Reworking a nanobody against the phosphate transport protein PhoU

The target is PhoU, the phosphate-specific transport system accessory protein of Actinomycetes: MERMRTVYREQMDNLAHSLIVMCDRVGSMHKLANKALFEADLVSAETVLSQIDSLEDLRQDAEQRAFELLAREAPVAGDLRQIVSGLYIVEDISRMGALSVHIANVARRRHPNKALPEPVEGFFREMAAVSEQMTHETRQVLIDYNVDQALALDKTDDSIDDIHQHLFTLTNDDNWPHTPAQTVDVTLLSRFYERYADHAVEVAARIVYLATGYKRDVYLDKLEDERDQRSFNQRLQALERHLRM

The starting binder is a nanobody of 124 residues: QVQLQESGGGLVQAGGSLRLSCAASGRTLSRYTIGWFRQAPGKEREFVAAVKWSSGNTYYADSVKGRFTISRDNAKNTVFLQMNSLKPEDTAVYYCAGTKRKGLVILPENYEYWGKGTQVTVSS

Computed backbone of the complex, before any changes:
Amino acid sequence: MERMRTVYREQMDNLAHSLIVMCDRVGSMHKLANKALFEADLVSAETVLSQIDSLEDLRQDAEQRAFELLAREAPVAGDLRQIVSGLYIVEDISRMGALSVHIANVARRRHPNKALPEPVEGFFREMAAVSEQMTHETRQVLIDYNVDQALALDKTDDSIDDIHQHLFTLTNDDNWPHTPAQTVDVTLLSRFYERYADHAVEVAARIVYLATGYKRDVYLDKLEDERDQRSFNQRLQALERHLRM
Amino acid sequence: QVQLQESGGGLVQAGGSLRLSCAASGRTLSRYTIGWFRQAPGKEREFVAAVKWSSGNTYYADSVKGRFTISRDNAKNTVFLQMNSLKPEDTAVYYCAGTKRKGLVILPENYEYWGKGTQVTVSS
Repeated sequence: MERMRTVYREQMDNLAHSLIVMCDRVGSMHKLANKALFEADLVSAETVLSQIDSLEDLRQDAEQRAFELLAREAPVAGDLRQIVSGLYIVEDISRMGALSVHIANVARRRHPNKALPEPVEGFFREMAAVSEQMTHETRQVLIDYNVDQALALDKTDDSIDDIHQHLFTLTNDDNWPHTPAQTVDVTLLSRFYERYADHAVEVAARIVYLATGYKRDVYLDKLEDERDQRSFNQRLQALERHLRM
Repeated sequence: QVQLQESGGGLVQAGGSLRLSCAASGRTLSRYTIGWFRQAPGKEREFVAAVKWSSGNTYYADSVKGRFTISRDNAKNTVFLQMNSLKPEDTAVYYCAGTKRKGLVILPENYEYWGKGTQVTVSS
């Protein structure tokens, strides 16, 4: 009995560890893809491309662990939630890796030229800095299940969303002076960073679900209701004091 | 479910000002993007302005930038559109819209909730 629970717990821990390992691999791939893009660095781009097979191996390994736990252990309640959420997290992290490969491919296709026109490079450097930060924050949330940190990724994502909106406006401006090939690259790259950040936010939302039992939006609704009730109570108490005077 | 109700429309002389309000009921707007769109007769609905509630970030169509200001009031759960230096081409039905979806704020198809609209008429 106890030996079986120990093995089960080890397999659950191994699944959780697999997610962190995948996040580390994607973080490394994303940094290399960013370097490839900004420095027109072919070696970095080809390194990202060479790492996709090992990421796929990590993905398949994590999925197999999850399926074996589901098939063999009849998990219930919190453990079932953890395994199912783990499968969703594997998919989100895998898409972040694929998006890093897409960024690297744009850089490789344009080598030895930079893909980005100089006037927009600063926007992409900011998106890259934020997306690297978000990858690090996602990794930490996978380790510590910190709900406040997980919820904060939505705000961090806002800066990438804002730049994405701005780039869409710029590329559609009649005064946009760049070639169709450069415009395609800017549009695709802007979308790749936006999607990368979206998947990081989704990973964090899964951790909120694991830690609280509520989907992110439901949990946020509960927090807002509690805050509104406290604010109302405070205003009511202040009014009662005023009227008694 | 959020319900949106516009108010503050009317007739105004060119060069004048008008302030539109969009009151939300049902849920707080804390995680919403709220946008204003307008539609003149025979024309497609066009983006005017938007605010992302969480960050306070604002977005404006080029045709209104510098003349219109979008703002929010957390206590009243209300979004405002201050319209200054109005022109006859600003004449339209103005719609308030809301969404929690990610996506481009200028695209009406990304908005899940719509008000009934309020008429703004700018005379020469």

Numbering is sequential along each chain and follows no antibody convention. The structures are predictions, and the binding verdicts are computed from them rather than measured.

The site is helical and strongly acidic, running from target Asp154 to Asp162 and taking in Asp198 and the stretch from Asp217 to Asp225. Beside the first cluster lie the target's His164, Gln165, Phe168 and Thr169. The nanobody's CDR1 faces the Asp217 stretch, CDR2 covers Asp158 to Asp162, and CDR3 reaches from the acids across to Phe168. All substitutions are in the nanobody.

The first design has arginine in place of Asn57 in CDR2, with isoleucine for Thr99 and tyrosine for Leu107 in CDR3. The predicted verdict is destabilizing for binding. Only Asn57 had a steady contact, a hydrogen bond to target Asp162. Arginine may be too long for that spot, but the variant has no reliable pose to inspect, and the starting design stays.

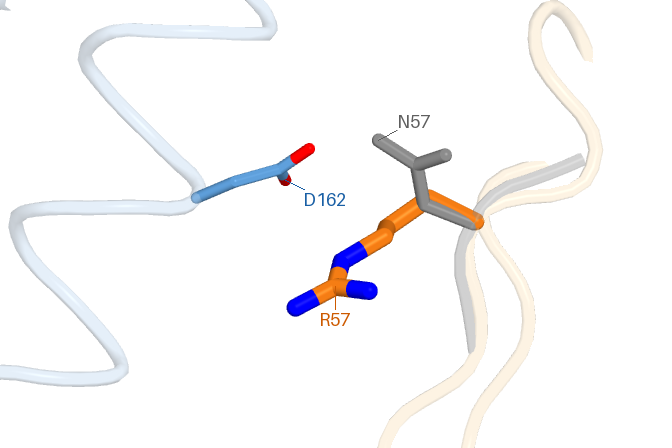
Arginine in place of Asn57 near target Asp162, laid onto the earlier pose, with the old side chain gray, the new one orange and target residues blue. The close-ups each come from a single predicted structure, whose polar contacts are dashed; the text goes by what most predictions agree on, which may be fewer bonds.

The next design has proline in place of Thr28 in CDR1 and aspartate in place of Asn57. It is predicted to bind worse and is dropped. Thr28 only grazed the target, whereas aspartate at 57 would turn a hydrogen-bond donor into a like charge beside target Asp162. Repulsion is plausible, though the model settles on no clear pose.

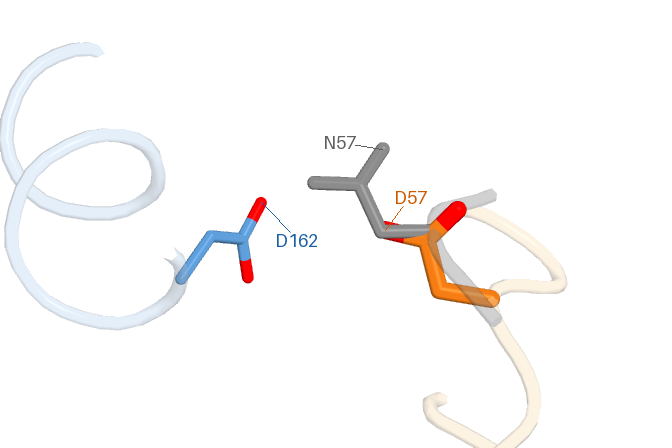
Aspartate in place of Asn57, with target Asp162.

Arginine in place of Ser30 in CDR1, with threonine for Ser54 and phenylalanine for Ser55 in CDR2, is about neutral for predicted binding. Arg30 makes salt bridges to target Asp221, Glu224 and Asp225, and Phe55 rests against target Asp154. But the pose shifts, position 54 gives up its hydrogen bond to target Asp158, and the nanobody's Arg27 and Lys52 lose their salt bridges to Asp221 and Asp162, respectively. Gains and losses seem to cancel, so the starting design stands.

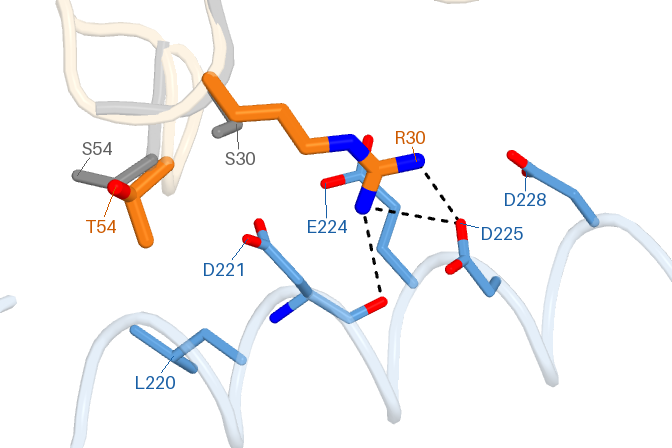
Arginine for Ser30 and threonine for Ser54 among target Leu220, Asp221, Glu224 and Asp225, with the old binder laid onto the new pose.

Histidine in place of Arg31 in CDR1 comes with arginine for Tyr59 in CDR2 and leucine for Val105 in CDR3. The set is computed to be destabilizing and is not kept. Arg31 paired with target Asp217 and Asp221, a job a shorter, mostly neutral histidine would do poorly. Tyr59 and Val105 both lay against target Gln165, however, and without a dependable pose the blame cannot be divided.

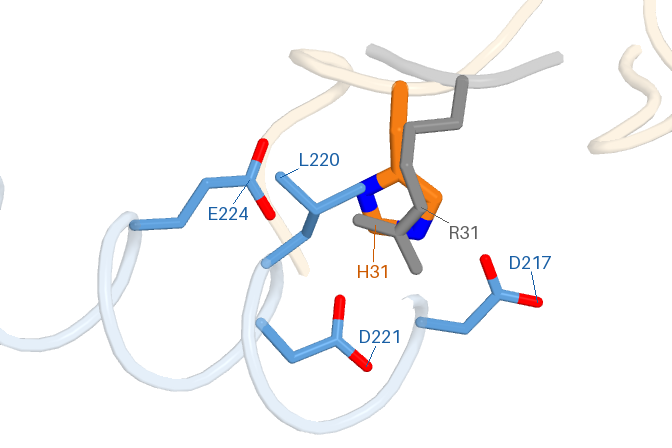
Histidine in place of Arg31, with target Asp217, Leu220, Asp221 and Glu224.

Another design has phenylalanine in place of Arg31, glycine for Ser54 and arginine for Lys102 in CDR3. This variant is dropped, with weaker predicted binding and an uncertain pose. Phenylalanine cannot make Arg31's salt bridges, and glycine lacks the hydroxyl that met target Asp158. Lys102 sat among target Asp157, Asp161 and Asp198; arginine keeps its charge, but whether the larger group fits is unresolved.

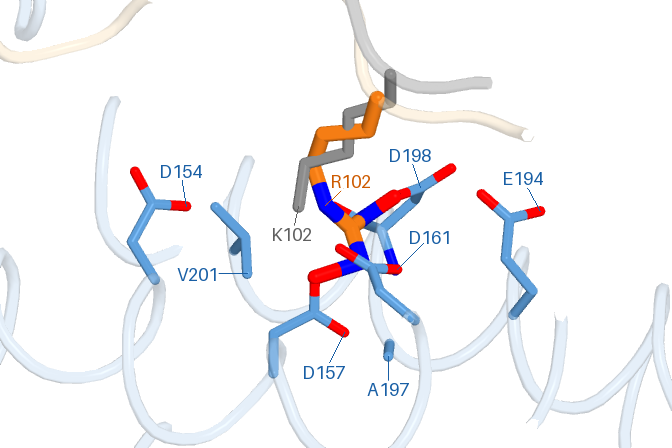
Arginine in place of Lys102, with target Asp157, Asp161, Glu194 and Asp198.

Phenylalanine in place of Tyr59, with arginine in place of Ile106 in CDR3, is a predicted gain for binding. Phe59 loses the hydrogen bond to target Asp162 but still lies against Gln165. Arg106 keeps isoleucine's contact with target Phe168 and adds a hydrogen bond to Thr169, as suits a long aliphatic stem with a polar tip. That may outweigh the lost links from Ser54 to target Asp158 and from Lys102 to target Asp161. The pair is carried forward as the best design so far.

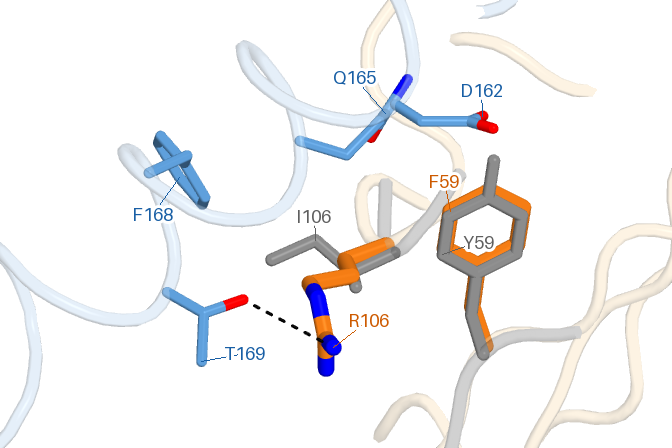
Phenylalanine for Tyr59 and arginine for Ile106, with target Asp162, Gln165, Phe168 and Thr169.

On that background come lysine in place of Phe59, methionine for Lys102 and leucine for Val105. The prediction is strongly destabilizing, with no trustworthy pose, and none is retained. Methionine has roughly lysine's reach but no charge to offer target Asp157. The other substitutions may also disturb the packing around target Gln165.

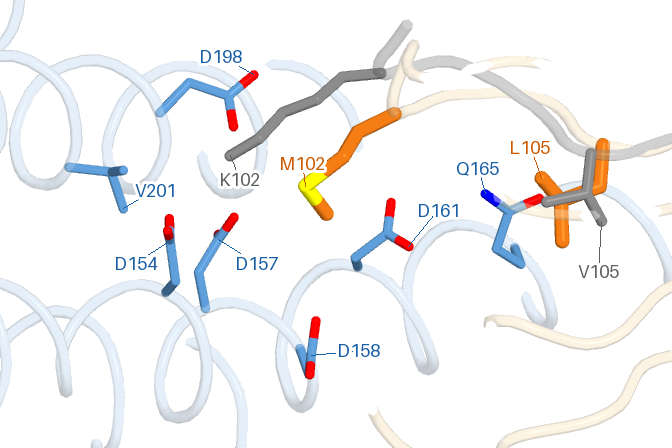
Methionine for Lys102 and leucine for Val105 on the earlier pose, with target Asp157, Gln165 and Asp198.

Next are valine in place of Arg31, histidine for Lys52 in CDR2 and threonine for Gly103 in CDR3. The variant is expected to bind far worse and is discarded. By now Arg31 reached target Glu224 as well as Asp217 and Asp221, while Lys52 paired with target Asp161 and Asp162. Removing both charges probably costs a good deal, and threonine may hinder Gly103's backbone hydrogen bond to target Gln165, though no firm pose emerges.

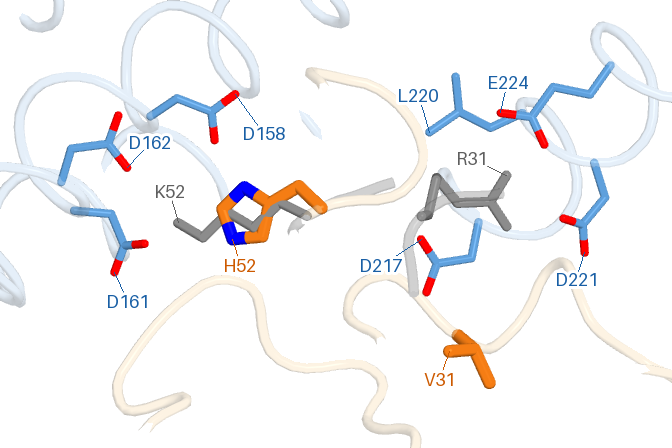
Valine for Arg31 and histidine for Lys52 on the earlier pose, with target Asp161, Asp162, Asp217 and Asp221.

Tyrosine in place of Arg31, leucine for Lys102 and tyrosine for Val105 add up to a large predicted loss, and are set aside. The model cannot place this binder with confidence. Charges facing separate acidic patches are gone, and a bulky ring may crowd the spot where Val105 both touched target Gln165 and bonded to it through the backbone.

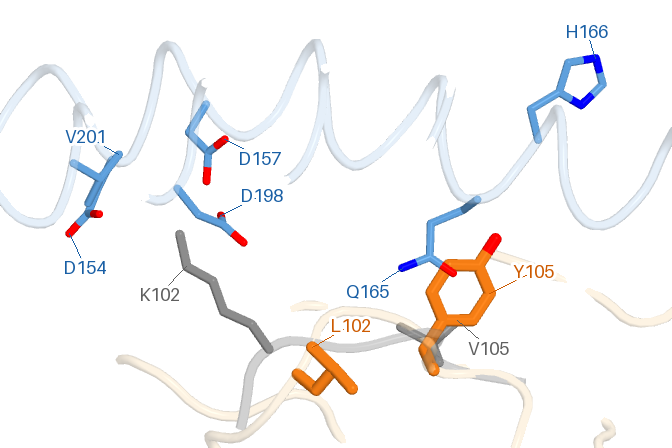
Leucine for Lys102 and tyrosine for Val105 on the earlier pose, with target Asp157, Gln165 and Asp198.

The following design has tyrosine back in place of Phe59, leucine for Lys102 and aspartate for Leu104 in CDR3. The computed verdict is strongly destabilizing, the pose is unresolved, and the design is not kept. Tyrosine was compatible with the starting pose, so suspicion falls on CDR3. Lys102's salt bridge cannot survive, and an acid replaces the leucine that lay against target His164, Gln165 and Phe168.

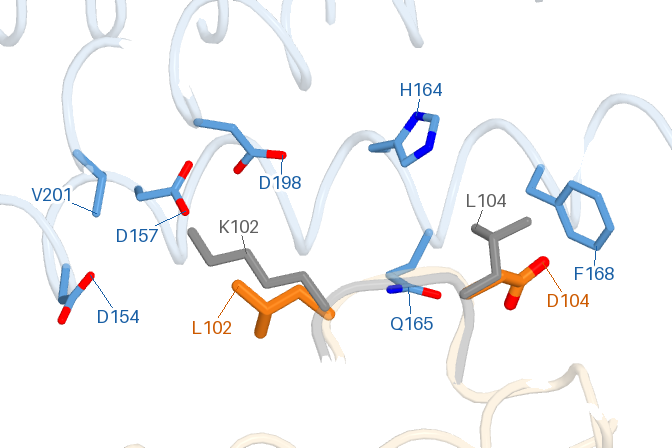
Leucine for Lys102 and aspartate for Leu104 on the earlier pose, with target Asp157, His164, Gln165 and Phe168.

Then comes isoleucine in place of Lys52, with arginine in place of Leu104. This variant is dropped, predicted to bind much worse and lacking a convincing pose. Net charge is unchanged, but a hydrophobic side chain would now face target Asp161 and Asp162, and a charged one would take leucine's place by Phe168. Where the charge sits appears to matter.

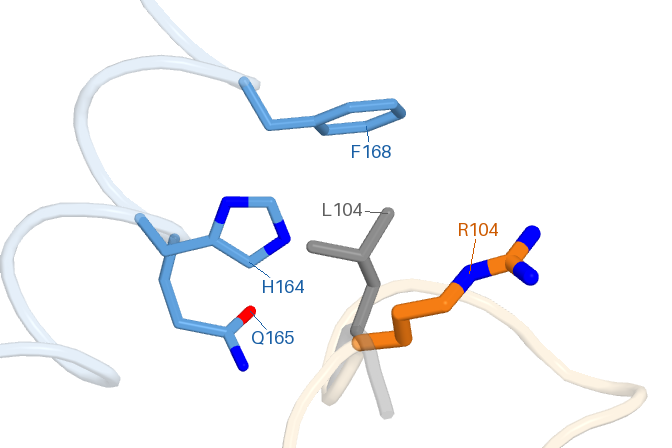
Arginine in place of Leu104 on the earlier pose, with target His164, Gln165 and Phe168.

Arginine in place of Ser54, serine for Asn57 and lysine for Arg101 in CDR3 together give a predicted gain. Ser54 no longer had a steady contact, whereas Arg54 forms salt bridges with target Asp154 and Asp158 and a hydrogen bond to the Asp154 backbone. Ser57 preserves the bond to target Asp162, and position 101 stays out of contact. Arg54 is the likeliest contributor, offsetting the loss of Arg31's bond to the backbone of target Asp217. This becomes the best design so far.

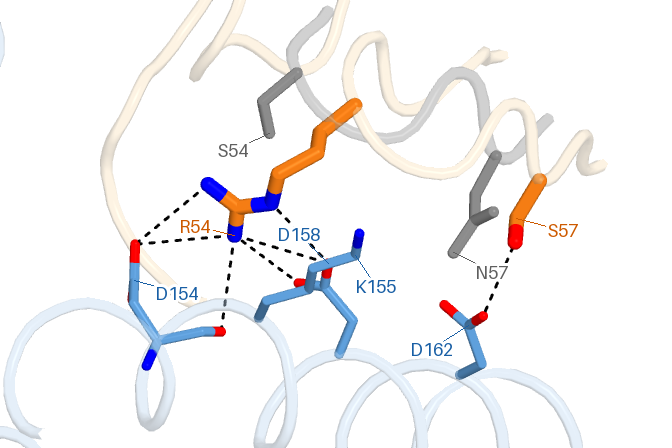
Arginine for Ser54 and serine for Asn57, with target Asp154, Lys155, Asp158 and Asp162.

From there, a design takes leucine in place of Arg54, isoleucine for Phe59 and glycine for Lys102. It is modelled as severely destabilizing and goes no further. No secure pose is found, but neither leucine nor glycine could maintain the salt bridges from Arg54 to target Asp154 and Asp158 or from Lys102 to target Asp157 and Asp198. The ring against target Gln165 is gone too.

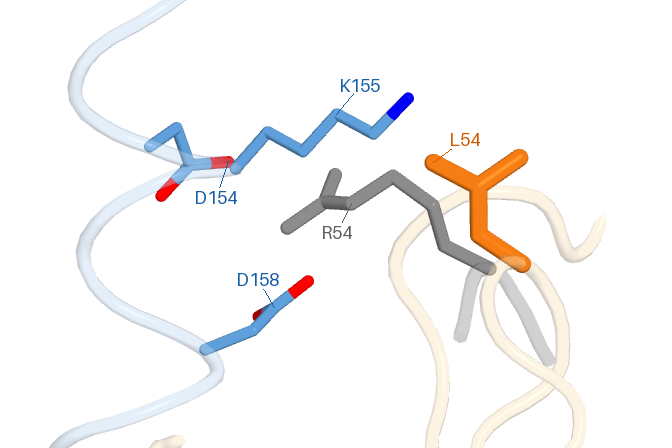
Leucine in place of Arg54 on the earlier pose, with target Asp154, Lys155 and Asp158.

The next has alanine in place of Ser55, arginine for Gly103 and phenylalanine for Arg106. It is expected to bind far worse, with an ill-defined pose, and is dropped. Ser55 hardly met the target, so CDR3 is the likelier cause. Phenylalanine cannot supply Arg106's hydrogen bond to target Thr169, and a side chain at 103 may upset the backbone's approach to target Gln165.

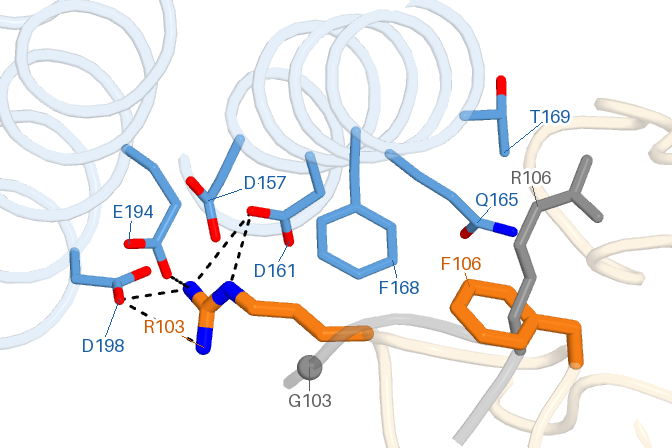
Arginine for Gly103 and phenylalanine for Arg106, with target Asp161, Gln165, Phe168 and Thr169.

Glycine in place of Thr28 and isoleucine for Thr33 in CDR1, with arginine for Lys52, make a large predicted gain. Arg52 keeps lysine's salt bridges to target Asp161 and Asp162 and adds Asp158, presumably because its broad guanidinium group can span neighbouring carboxylates. Gly28 uses its backbone to bond to target Glu224, Thr28's former partner, and Ile33 just brushes target Asp161. Elsewhere Lys100 gains a salt bridge to target Asp217, while a few contacts lapse, including Ser30's bond to target Glu224. Arg52 is the most evident explanation, though it is not tested alone, and all three substitutions are kept.

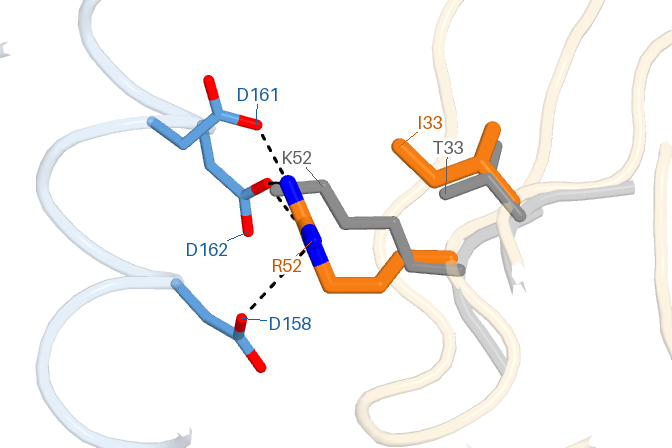
Arginine for Lys52 and isoleucine for Thr33, with target Asp158, Asp161 and Asp162.

Within CDR3, leucine in place of Thr99, isoleucine for Leu107 and glutamate for Pro108 are predicted to be stabilizing. None of these positions touches the target steadily before or after, and the only addition is Arg106 packing against target Thr169. The contacts do not really explain the gain, which might come from loop shape. This is now the best design so far.

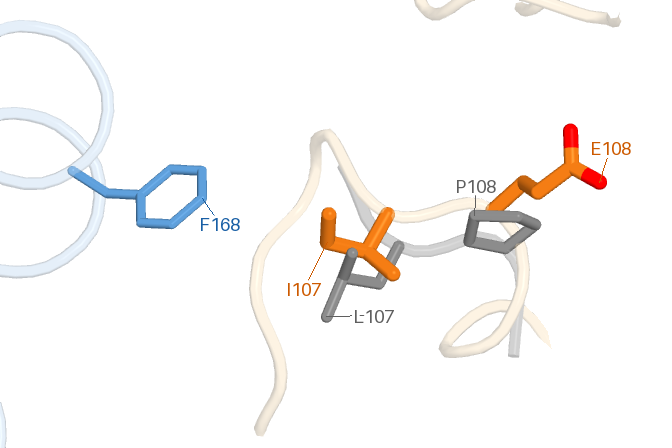
Isoleucine for Leu107 and glutamate for Pro108, with target Phe168.

A further design has tyrosine in place of Arg27 in CDR1, threonine for Gly103 and asparagine for Arg106. It is predicted to bind far worse and is dropped. Tyr27 still lies against target Asp221, but a hydrogen bond to Asp225 replaces the salt bridges to both. Thr103 loses the backbone bond to target Gln165, and Asn106 bonds to Gln165 instead of Thr169 while still touching Phe168. Lys102 picks up target Asp154, but Arg52 lets go of target Asp161, so the cost seems spread across the interface.

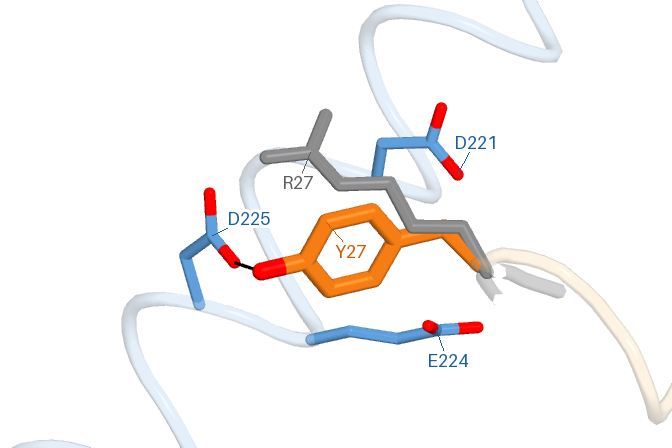
Tyrosine in place of Arg27, with target Asp221, Glu224 and Asp225.

The best design overall is the one that introduced Leu99, Ile107 and Glu108. It also carries Gly28, Ile33, Arg52, Arg54, Ser57, Phe59, Lys101 and Arg106, has a confidently modelled interface, and is predicted to bind far better than the start.

Its sequence is: QVQLQESGGGLVQAGGSLRLSCAASGRGLSRYIIGWFRQAPGKEREFVAAVRWRSGSTFYADSVKGRFTISRDNAKNTVFLQMNSLKPEDTAVYYCAGLKKKGLVRIEENYEYWGKGTQVTVSS

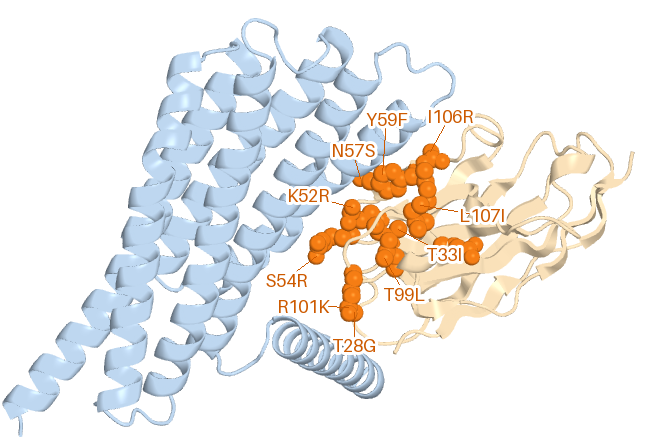
The final complex, with the target pale blue, the nanobody pale orange and side chains that differ from the start as orange spheres.

Against this target, the predictions favor long, positively charged side chains aimed at particular acids. The nanobody's Arg27 and Arg31 cover the target's Asp217 to Asp225 stretch, with Lys100 helping at Asp217. Arg52 and Arg54 cover target Asp154, Asp158, Asp161 and Asp162, and Lys102 pairs with target Asp157 and Asp198. Position 57 does best with a small, neutral hydrogen-bond donor for target Asp162.

Around target Gln165 and Phe168 they favor shape and nonpolar contact: an aromatic ring at binder position 59, glycine at 103, leucine at 104, valine at 105, and arginine at 106 reaching on to target Thr169. They disfavor removing the charge at 27, 31, 52 or 102, adding one at 57, 59 or 104, and enlarging 103 or 105, although each of those substitutions came in company and none is isolated. Extra salt bridges may bring nothing if the pose shifts to make them. One possible liability remains untested, the nanobody's framework Asp62 lying close to target Asp173.